Interviewer: The target is a YbaK/aminoacyl-tRNA synthetase-associated domain-containing protein.

Target sequence: MPTTFKTRVTELLDSKGIKYRLLSHDKEVFTCEEAAKIRGVVLEEMVKCILLIDKDNKYVLAALLADKKLDPRKAAESAGTKRLSFATKEQIKEVLGYTMGAVPPFVFDADVKVVFDDEVIKKERISISSGDTRSGLELSPKDLIGLIKPIRGDIKKD

Starting minibinder: GKKMTREEIKKLIEIAALVVPGVPDWDQYEDEIIEEIKKFEDKKEALKYLEKFLKKFASKEITEEKIKKLDEKIKKFLEE

Predicted structure:
């Protein structure tokens, strides 16, 4: 296992003394199902992050459990903005610096509102992307929320 | 050529997912894809839409071989 899987996310977590478990693997994964299988975690405790954009080019990063569907209308309401559409993989890379399929809920150098679905907050433990296709991070949602301070609301489809 | 049904569009999505499996959360986009493809009068426009979608939302670049395979499978499906 290479100990060199360092990302801006792991560096931030380390600098804040936040405890997490690194879930590394040799194979690149790009979907929640692939990640869950290779990392030995379940979708119901995995967080997926979806980048959205409104007509004014304002971005929203929505985080919810991987076994749920996002409702973009509810995400827009929580973010206090208008109708949202899905950002493309090029926008994800340009705005966040991440590869589509490996998006953590961290924003470093961009003006992006972060919204967490309420179900994420209720979990004891969750997994997120590290920002790299070869690793995930298992940690407490309380620690994650304390660091990110996201907007919170119900953003999942019924 | 009449407008496609929801069930026909779902089948197209299944074919696309088999050919290009690297789209994260296919089912997250399903409703949007269905609503857009339902607007088309020509079933061939559905293929163009899906190719554009995959170029925007598949994690990896889509090779010409994958596009050709998608074309072949969808044309076969659309012929009945």
């Amino acid at each position: 296992m290479p100990t060199t899987f360092k990302t801006r996310v792991t560096e931030l977590l380390d600098s804040k003394g936040i405890k997490y478990r690194l879930l590394s693997h040799d194979k690149e994964v790009f979907t929640c199902e692939e990640a869950a299988k290779i990392r030995g975690v379940v979708l119901e405790e995995m967080v997926k992050c979806i980048l959205l954009i409104d007509k004014d080019n304002k971005y929203v990063l929505a985080a919810l459990l991987a076994d749920k569907k996002l409702d973009p209308r509810k995400a827009a309401e929580s973010a206090g903005t208008k109708r949202l559409s899905f950002a493309t993989k090029e926008q994800i890379k340009e705005v966040l610096g991440y590869t589509m399929g490996a998006v953590p809920p961290f924003v470093f150098d961009a003006d992006v509102k972060v919204v967490f679905d309420d179900e994420v907050i209720k979990k004891e433990r969750i997994s997120i992307s590290s920002g790299d296709t070869r690793s995930g991070l298992e940690l407490s949602p309380k620690d994650l929320i304390g660091l990110i301070k996201p907007i919170r609301g119900d953003i999942k489809k019924d | 050529g009449k407008k496609m049904t929801r069930e026909e569009i779902k089948k197209l999505i299944e074919i696309a997912a088999l050919v290009v499996p690297g789209v994260p959360d296919w089912d997250q986009y399903e409703d949007e894809i269905i609503e857009e493809i339902k607007k088309f009068e020509d079933k061939k426009e559905a293929l163009k839409y899906l190719e554009k979608f995959l170029k925007k939302f598949a994690s990896k670049e889509i090779t010409e071989e994958k596009i050709k395979k998608l074309d072949e499978k969808i044309k076969k499906f659309l012929e009945e």

Designer: All structures and binding changes here are computed predictions, not observations.

Interviewer: How does a binder mutant with D to M at position 27 and D to E at 31 stack up against the start?

Designer: Behind it, by prediction. In helix 2, D27 touches the target's K69 and hydrogen-bonds to it through the backbone, while D31 forms a salt bridge with target K157. The mutant has no reliable pose, so its contacts are unknown. The start remains the incumbent.

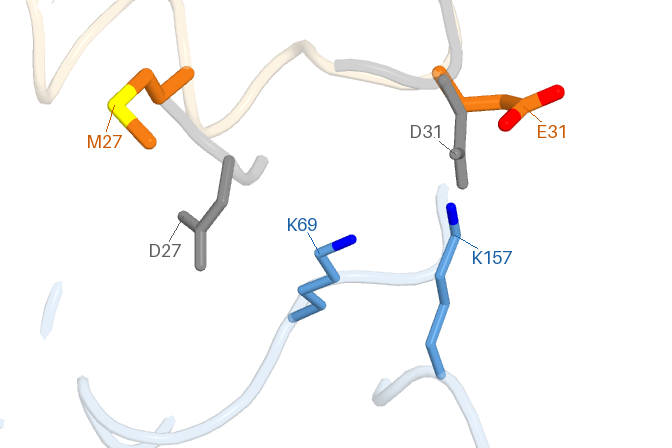
D to M at 27 and D to E at 31, overlaid on the earlier pose near target K69 and K157, with old side chains gray, new ones orange and target residues blue. Dashes in these pictures mark polar contacts in a single prediction; some don't hold up in repeat predictions, and the text doesn't count them.

Interviewer: Are K to E at position 55 and F to N at 57 likely to hurt the interaction?

Designer: Yes, they likely do, and the placement becomes uncertain. In helix 3, K55's backbone bonds to target K89, and F57 rests against target F86, T88 and M100. Small, polar asparagine may suit that largely greasy patch poorly, though neither swap is isolated.

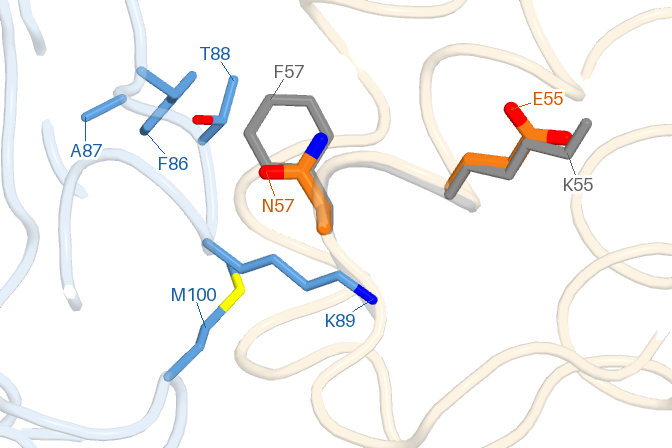
F to N at 57 and K to E at 55, with target F86, T88, K89 and M100.

Interviewer: Would K to R at position 56 and E to D at 61 hurt binding?

Designer: Yes, they're predicted to. K56, in helix 3, touches target T88 and bonds backbone to backbone with K89. Loop residue E61 sits near the target's like-charged E90. Both swaps preserve charge, yet no dependable pose emerges, and the old contacts don't explain why.

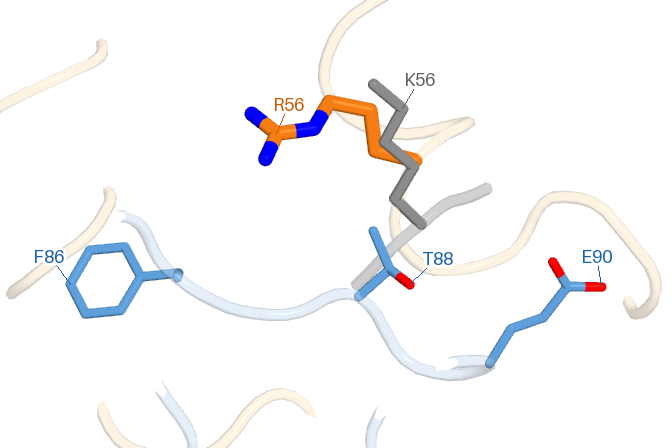
K to R at 56, with target F86, T88 and E90.

Interviewer: Classify Q to D at position 28 with K to Y at 60: affinity-enhancing, affinity-reducing or neutral?

Designer: Predicted affinity-enhancing, so this becomes the incumbent. In helix 2, Q28 lay against target I50, K69, L70 and F86. The shorter aspartate keeps the I50 contact and a hydrogen bond to L70's backbone, and its negative charge adds a salt bridge with K48. In the loop, Y60 still touches target F30 but trades a backbone bond to K89 for a hydrogen bond to E34. The binder's E30 also pairs with target K69. Either swap could be responsible.

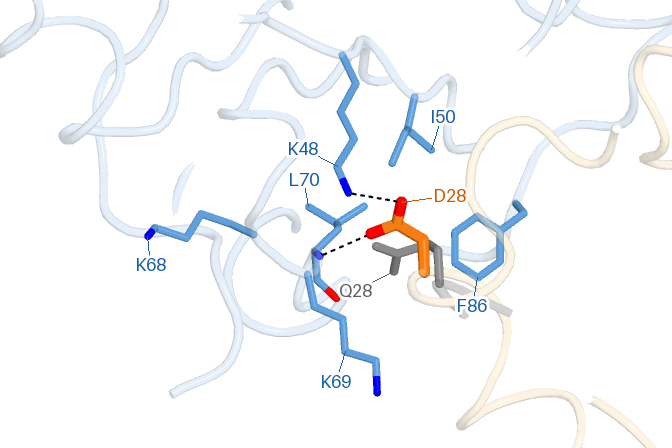
Q to D at 28, with target K48, I50, K69, L70 and F86.

Interviewer: Where do D to E at position 28 and E to R at 32 stand against the incumbent?

Designer: Far behind in the prediction, with no trustworthy pose. Glutamate's extra carbon may spoil the fit D28 has among target K48, I50 and L70. But E32, which leans on target F86 from helix 2, reverses charge at the same time.

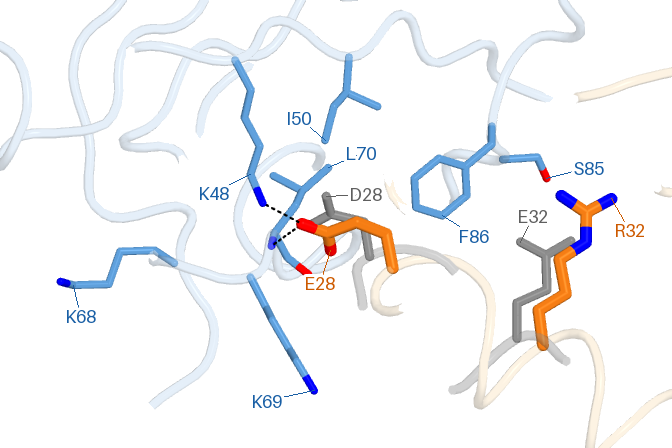
D to E at 28 and E to R at 32, with target K48, I50, L70 and F86.

Interviewer: Are A to K at position 17 and S to A at 59 likely to weaken binding?

Designer: No, they should help greatly, and both carry forward. Position 17, in helix 1, has no steady target contact either way. In the loop, S59 bonded to target F30's backbone and touched F30 and M100, whereas alanine simply rests on F30. Binder D25 moves from target K48 to I50, and Y60 exchanges its E34 bond for a backbone bond to K89. A methyl group may suit F30's ring, but the contacts don't explain so large a gain.

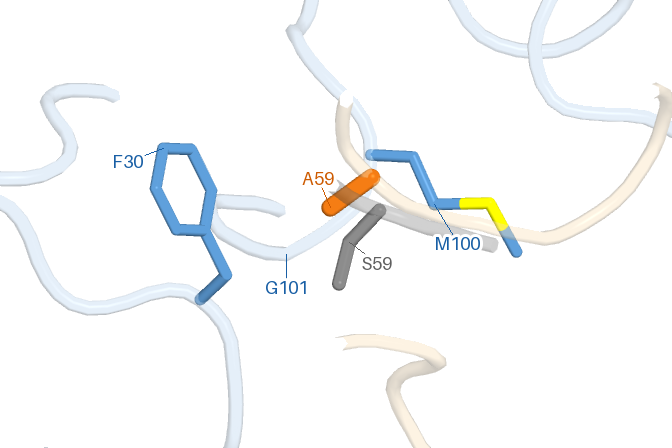
S to A at 59, with target F30, M100 and G101.

Interviewer: Would E to K at position 32 and A to R at 59 hurt how it sticks?

Designer: Yes, badly, the model predicts. K32 only grazes target F86, where glutamate sat against it. R59 keeps target F30 and reaches T99. Arginine may be too bulky there, or the added positive charge may be unwelcome on this lysine-rich surface.

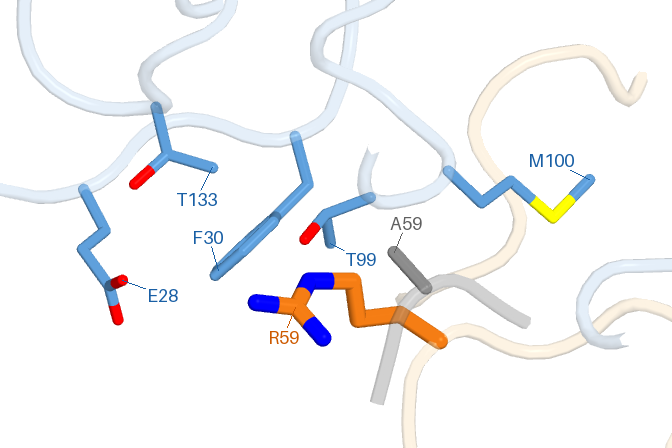
A to R at 59, with target F30, T99 and M100.

Interviewer: How would you classify K to Q at position 56 with Y to D at 60?

Designer: Affinity-reducing, as modelled. Q56 keeps lysine's contacts with target T88 and K89. D60 loses the backbone bond to K89 and only brushes it and target F30. That is the visible change, but it needn't be the cause.

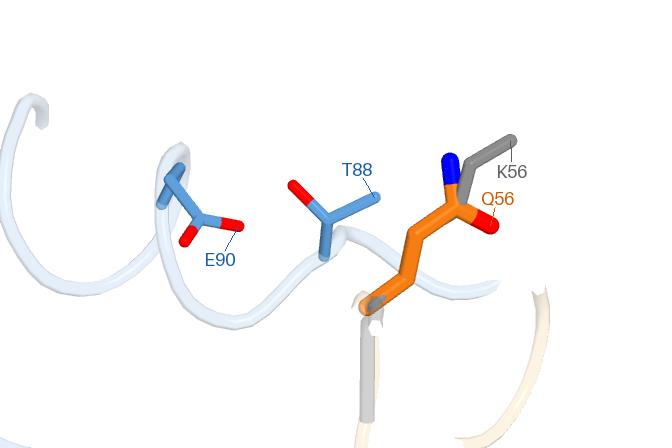
K to Q at 56, with target T88 and E90.

Interviewer: How do E to Q at positions 30 and 32, plus F to L at 57, compare with the incumbent?

Designer: They're predicted far behind, without a credible pose. Neutral glutamine can't form the salt bridge that E30, in helix 2, makes with target K69. E32 was touching target F86, and leucine offers less surface than F57's ring to target F86, A87, T88 and M100. Any of these could matter.

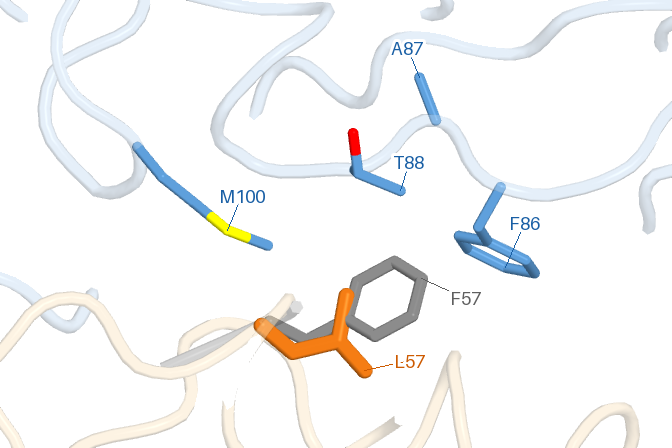
F to L at 57, with target F86, A87, T88 and M100.

Interviewer: Is the interaction likely to suffer from D to N at position 25, E to A at 32 and Y to E at 60?

Designer: No, it should improve, and this mutant takes over as incumbent. Loop residue N25 touches target I50 as aspartate did, and a neutral group may sit more comfortably against that hydrocarbon. A32 hardly meets target F86, and E60 gives up the backbone bond to target K89. The contacts don't account for the gain, but they suggest neither lost interaction is essential.

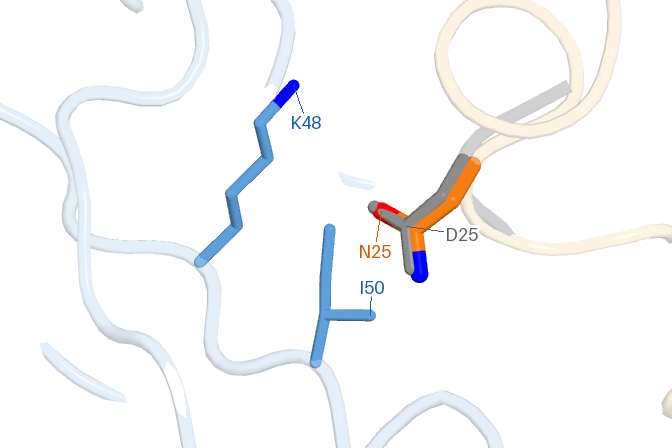
D to N at 25, with target K48 and I50.

Interviewer: Would D to L at position 28 and A to G at 58 hurt?

Designer: Yes, the predicted loss is large and the pose unresolved. Leucine can neither pair with target K48 nor offer a side-chain hydrogen bond to L70. Glycine may also loosen the loop where A58's backbone bonds to target K89.

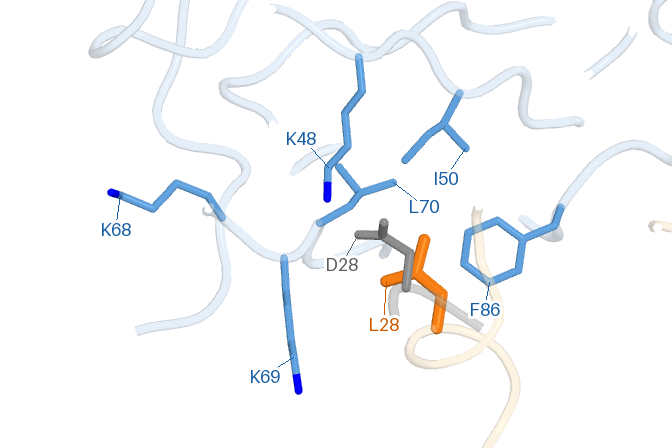
D to L at 28, with target K48, I50 and L70.

Interviewer: Which class fits P to H at position 24, D to H at 31 and A to I at 59?

Designer: Strongly affinity-reducing, by prediction. Loop residue P24 lay against target M100 and G101; histidine keeps G101, touches T31 and bonds to F30's backbone. H31 touches target K157 without the salt bridge. I59 reaches target M100 as well as F30, while the binder's Y29 and F57 both lose M100. The larger residues may be displacing those rings.

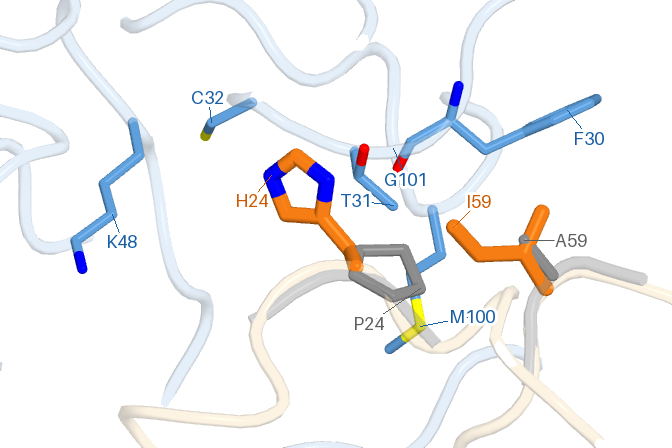
P to H at 24 and A to I at 59, with target F30, T31, M100 and G101.

Interviewer: How do V to A at position 20, L to K at 47 and A to S at 58 stack up?

Designer: Roughly level in the model, so the incumbent stays. Loop position 20 and helix 3 position 47 make no lasting target contact before or after. S58 keeps the bond to target K89, which uses the backbone and so needs no particular side chain.

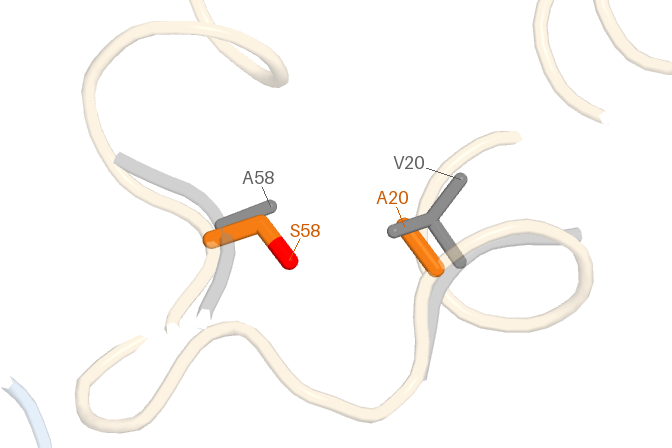
A to S at 58 and V to A at 20, with no target residue near enough to draw.

Interviewer: Are D to N at position 27, D to E at 28 and Y to F at 29 likely to do harm?

Designer: Yes, probably a great deal. N27 removes a like-charge encounter with target E33 and gains a backbone bond to K69. E28 keeps aspartate's interactions and also touches target K69, L70 and F86. But F29, in helix 2, holds target F86 while losing M100, and the K69 salt bridge passes from binder E30 to D31. The longer glutamate may shift the helix, so extra contact needn't mean a better fit.

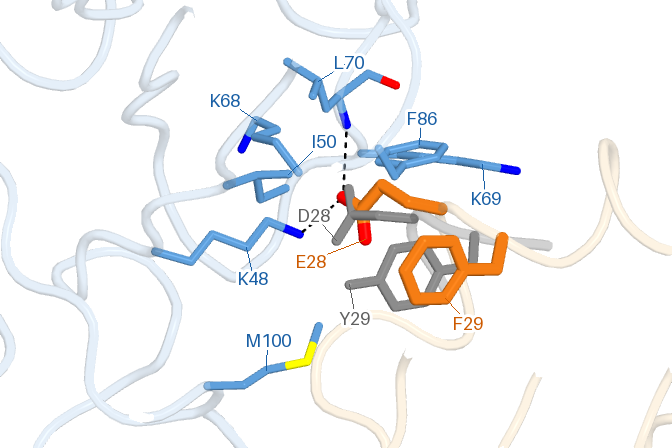
D to E at 28 and Y to F at 29, with target K48, K69, F86 and M100.

Interviewer: Would L to E at position 18 and A to S at 58 hurt binding?

Designer: No, likely no real effect, and neither is kept. Position 18, in helix 1, has no steady target contact, and S58 again preserves the bond to target K89. Binder Y29 loses target M100 here too, so that loss alone seems tolerable.

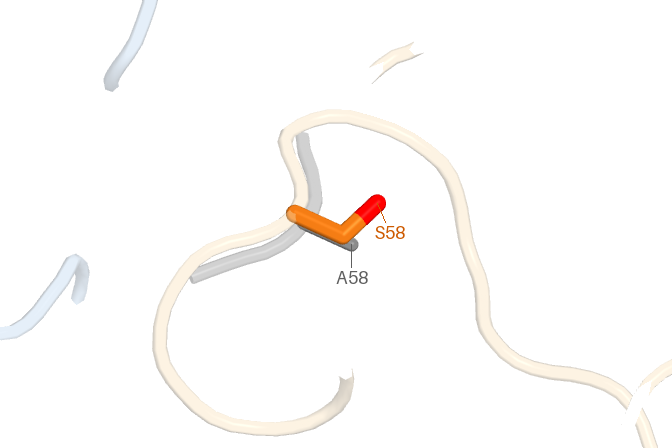
A to S at 58, with no target residue close enough to show.

Interviewer: Classify P to W at position 24, N to I at 25 and D to M at 28.

Designer: Predicted to be sharply affinity-reducing, with no convincing pose. Tryptophan is much larger than the proline beside target M100 and G101, isoleucine replaces a polar neighbor of target I50, and methionine cannot form the salt bridge with K48. Crowding and lost charge pairing are both plausible.

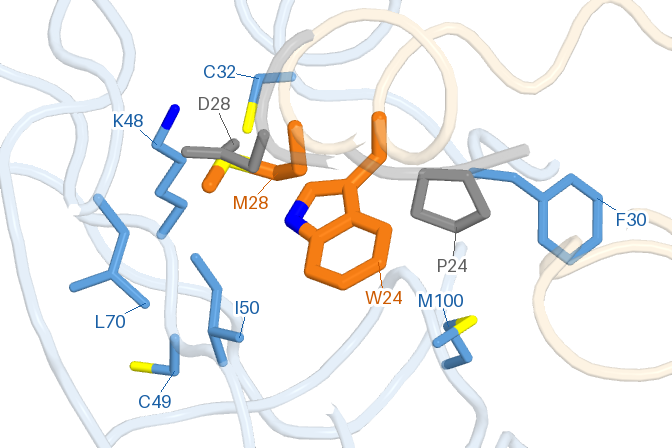
D to M at 28 and P to W at 24, with target K48, I50, L70 and M100.

Interviewer: Which design is best overall?

Designer: The incumbent carrying K17, N25, D28, A32, A59 and E60. It has a confidently modelled interface and is predicted to bind far better than the start.

Its sequence: GKKMTREEIKKLIEIAKLVVPGVPNWDDYEDAIIEEIKKFEDKKEALKYLEKFLKKFAAEEITEEKIKKLDEKIKKFLEE

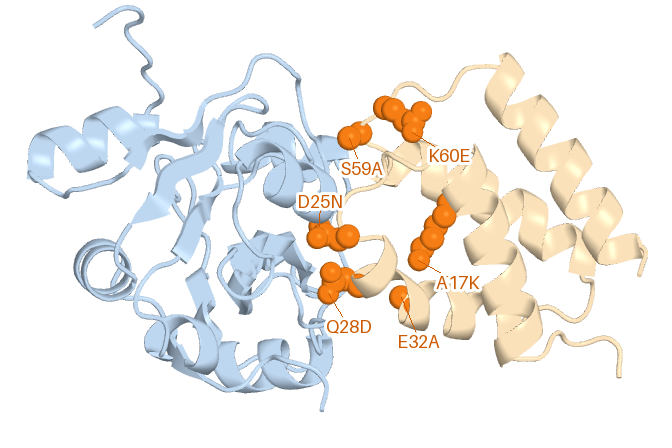
The final complex, with the target pale blue, the binder pale orange and side chains that differ from the start as orange spheres.

Interviewer: What does this target want from a binder?

Designer: The predictions favor acidic residues facing its lysines: binder D28 at K48, E30 at K69 and D31 at K157, with the short D28 also bonding to L70's backbone. They favor aromatic Y29 and F57 against target F86 and M100, compact P24 beside M100 and G101, neutral N25 at I50, and small A59 on F30. The binder's backbone at 55, 56 and 58 holds target K89, and serine is tolerated at 58.

Since the swaps come in groups, the cautions are inferences. The predictions argue against longer or greasy replacements for D28, bulk at 24 or 59, positive charge at 32, and giving up the ring at 57.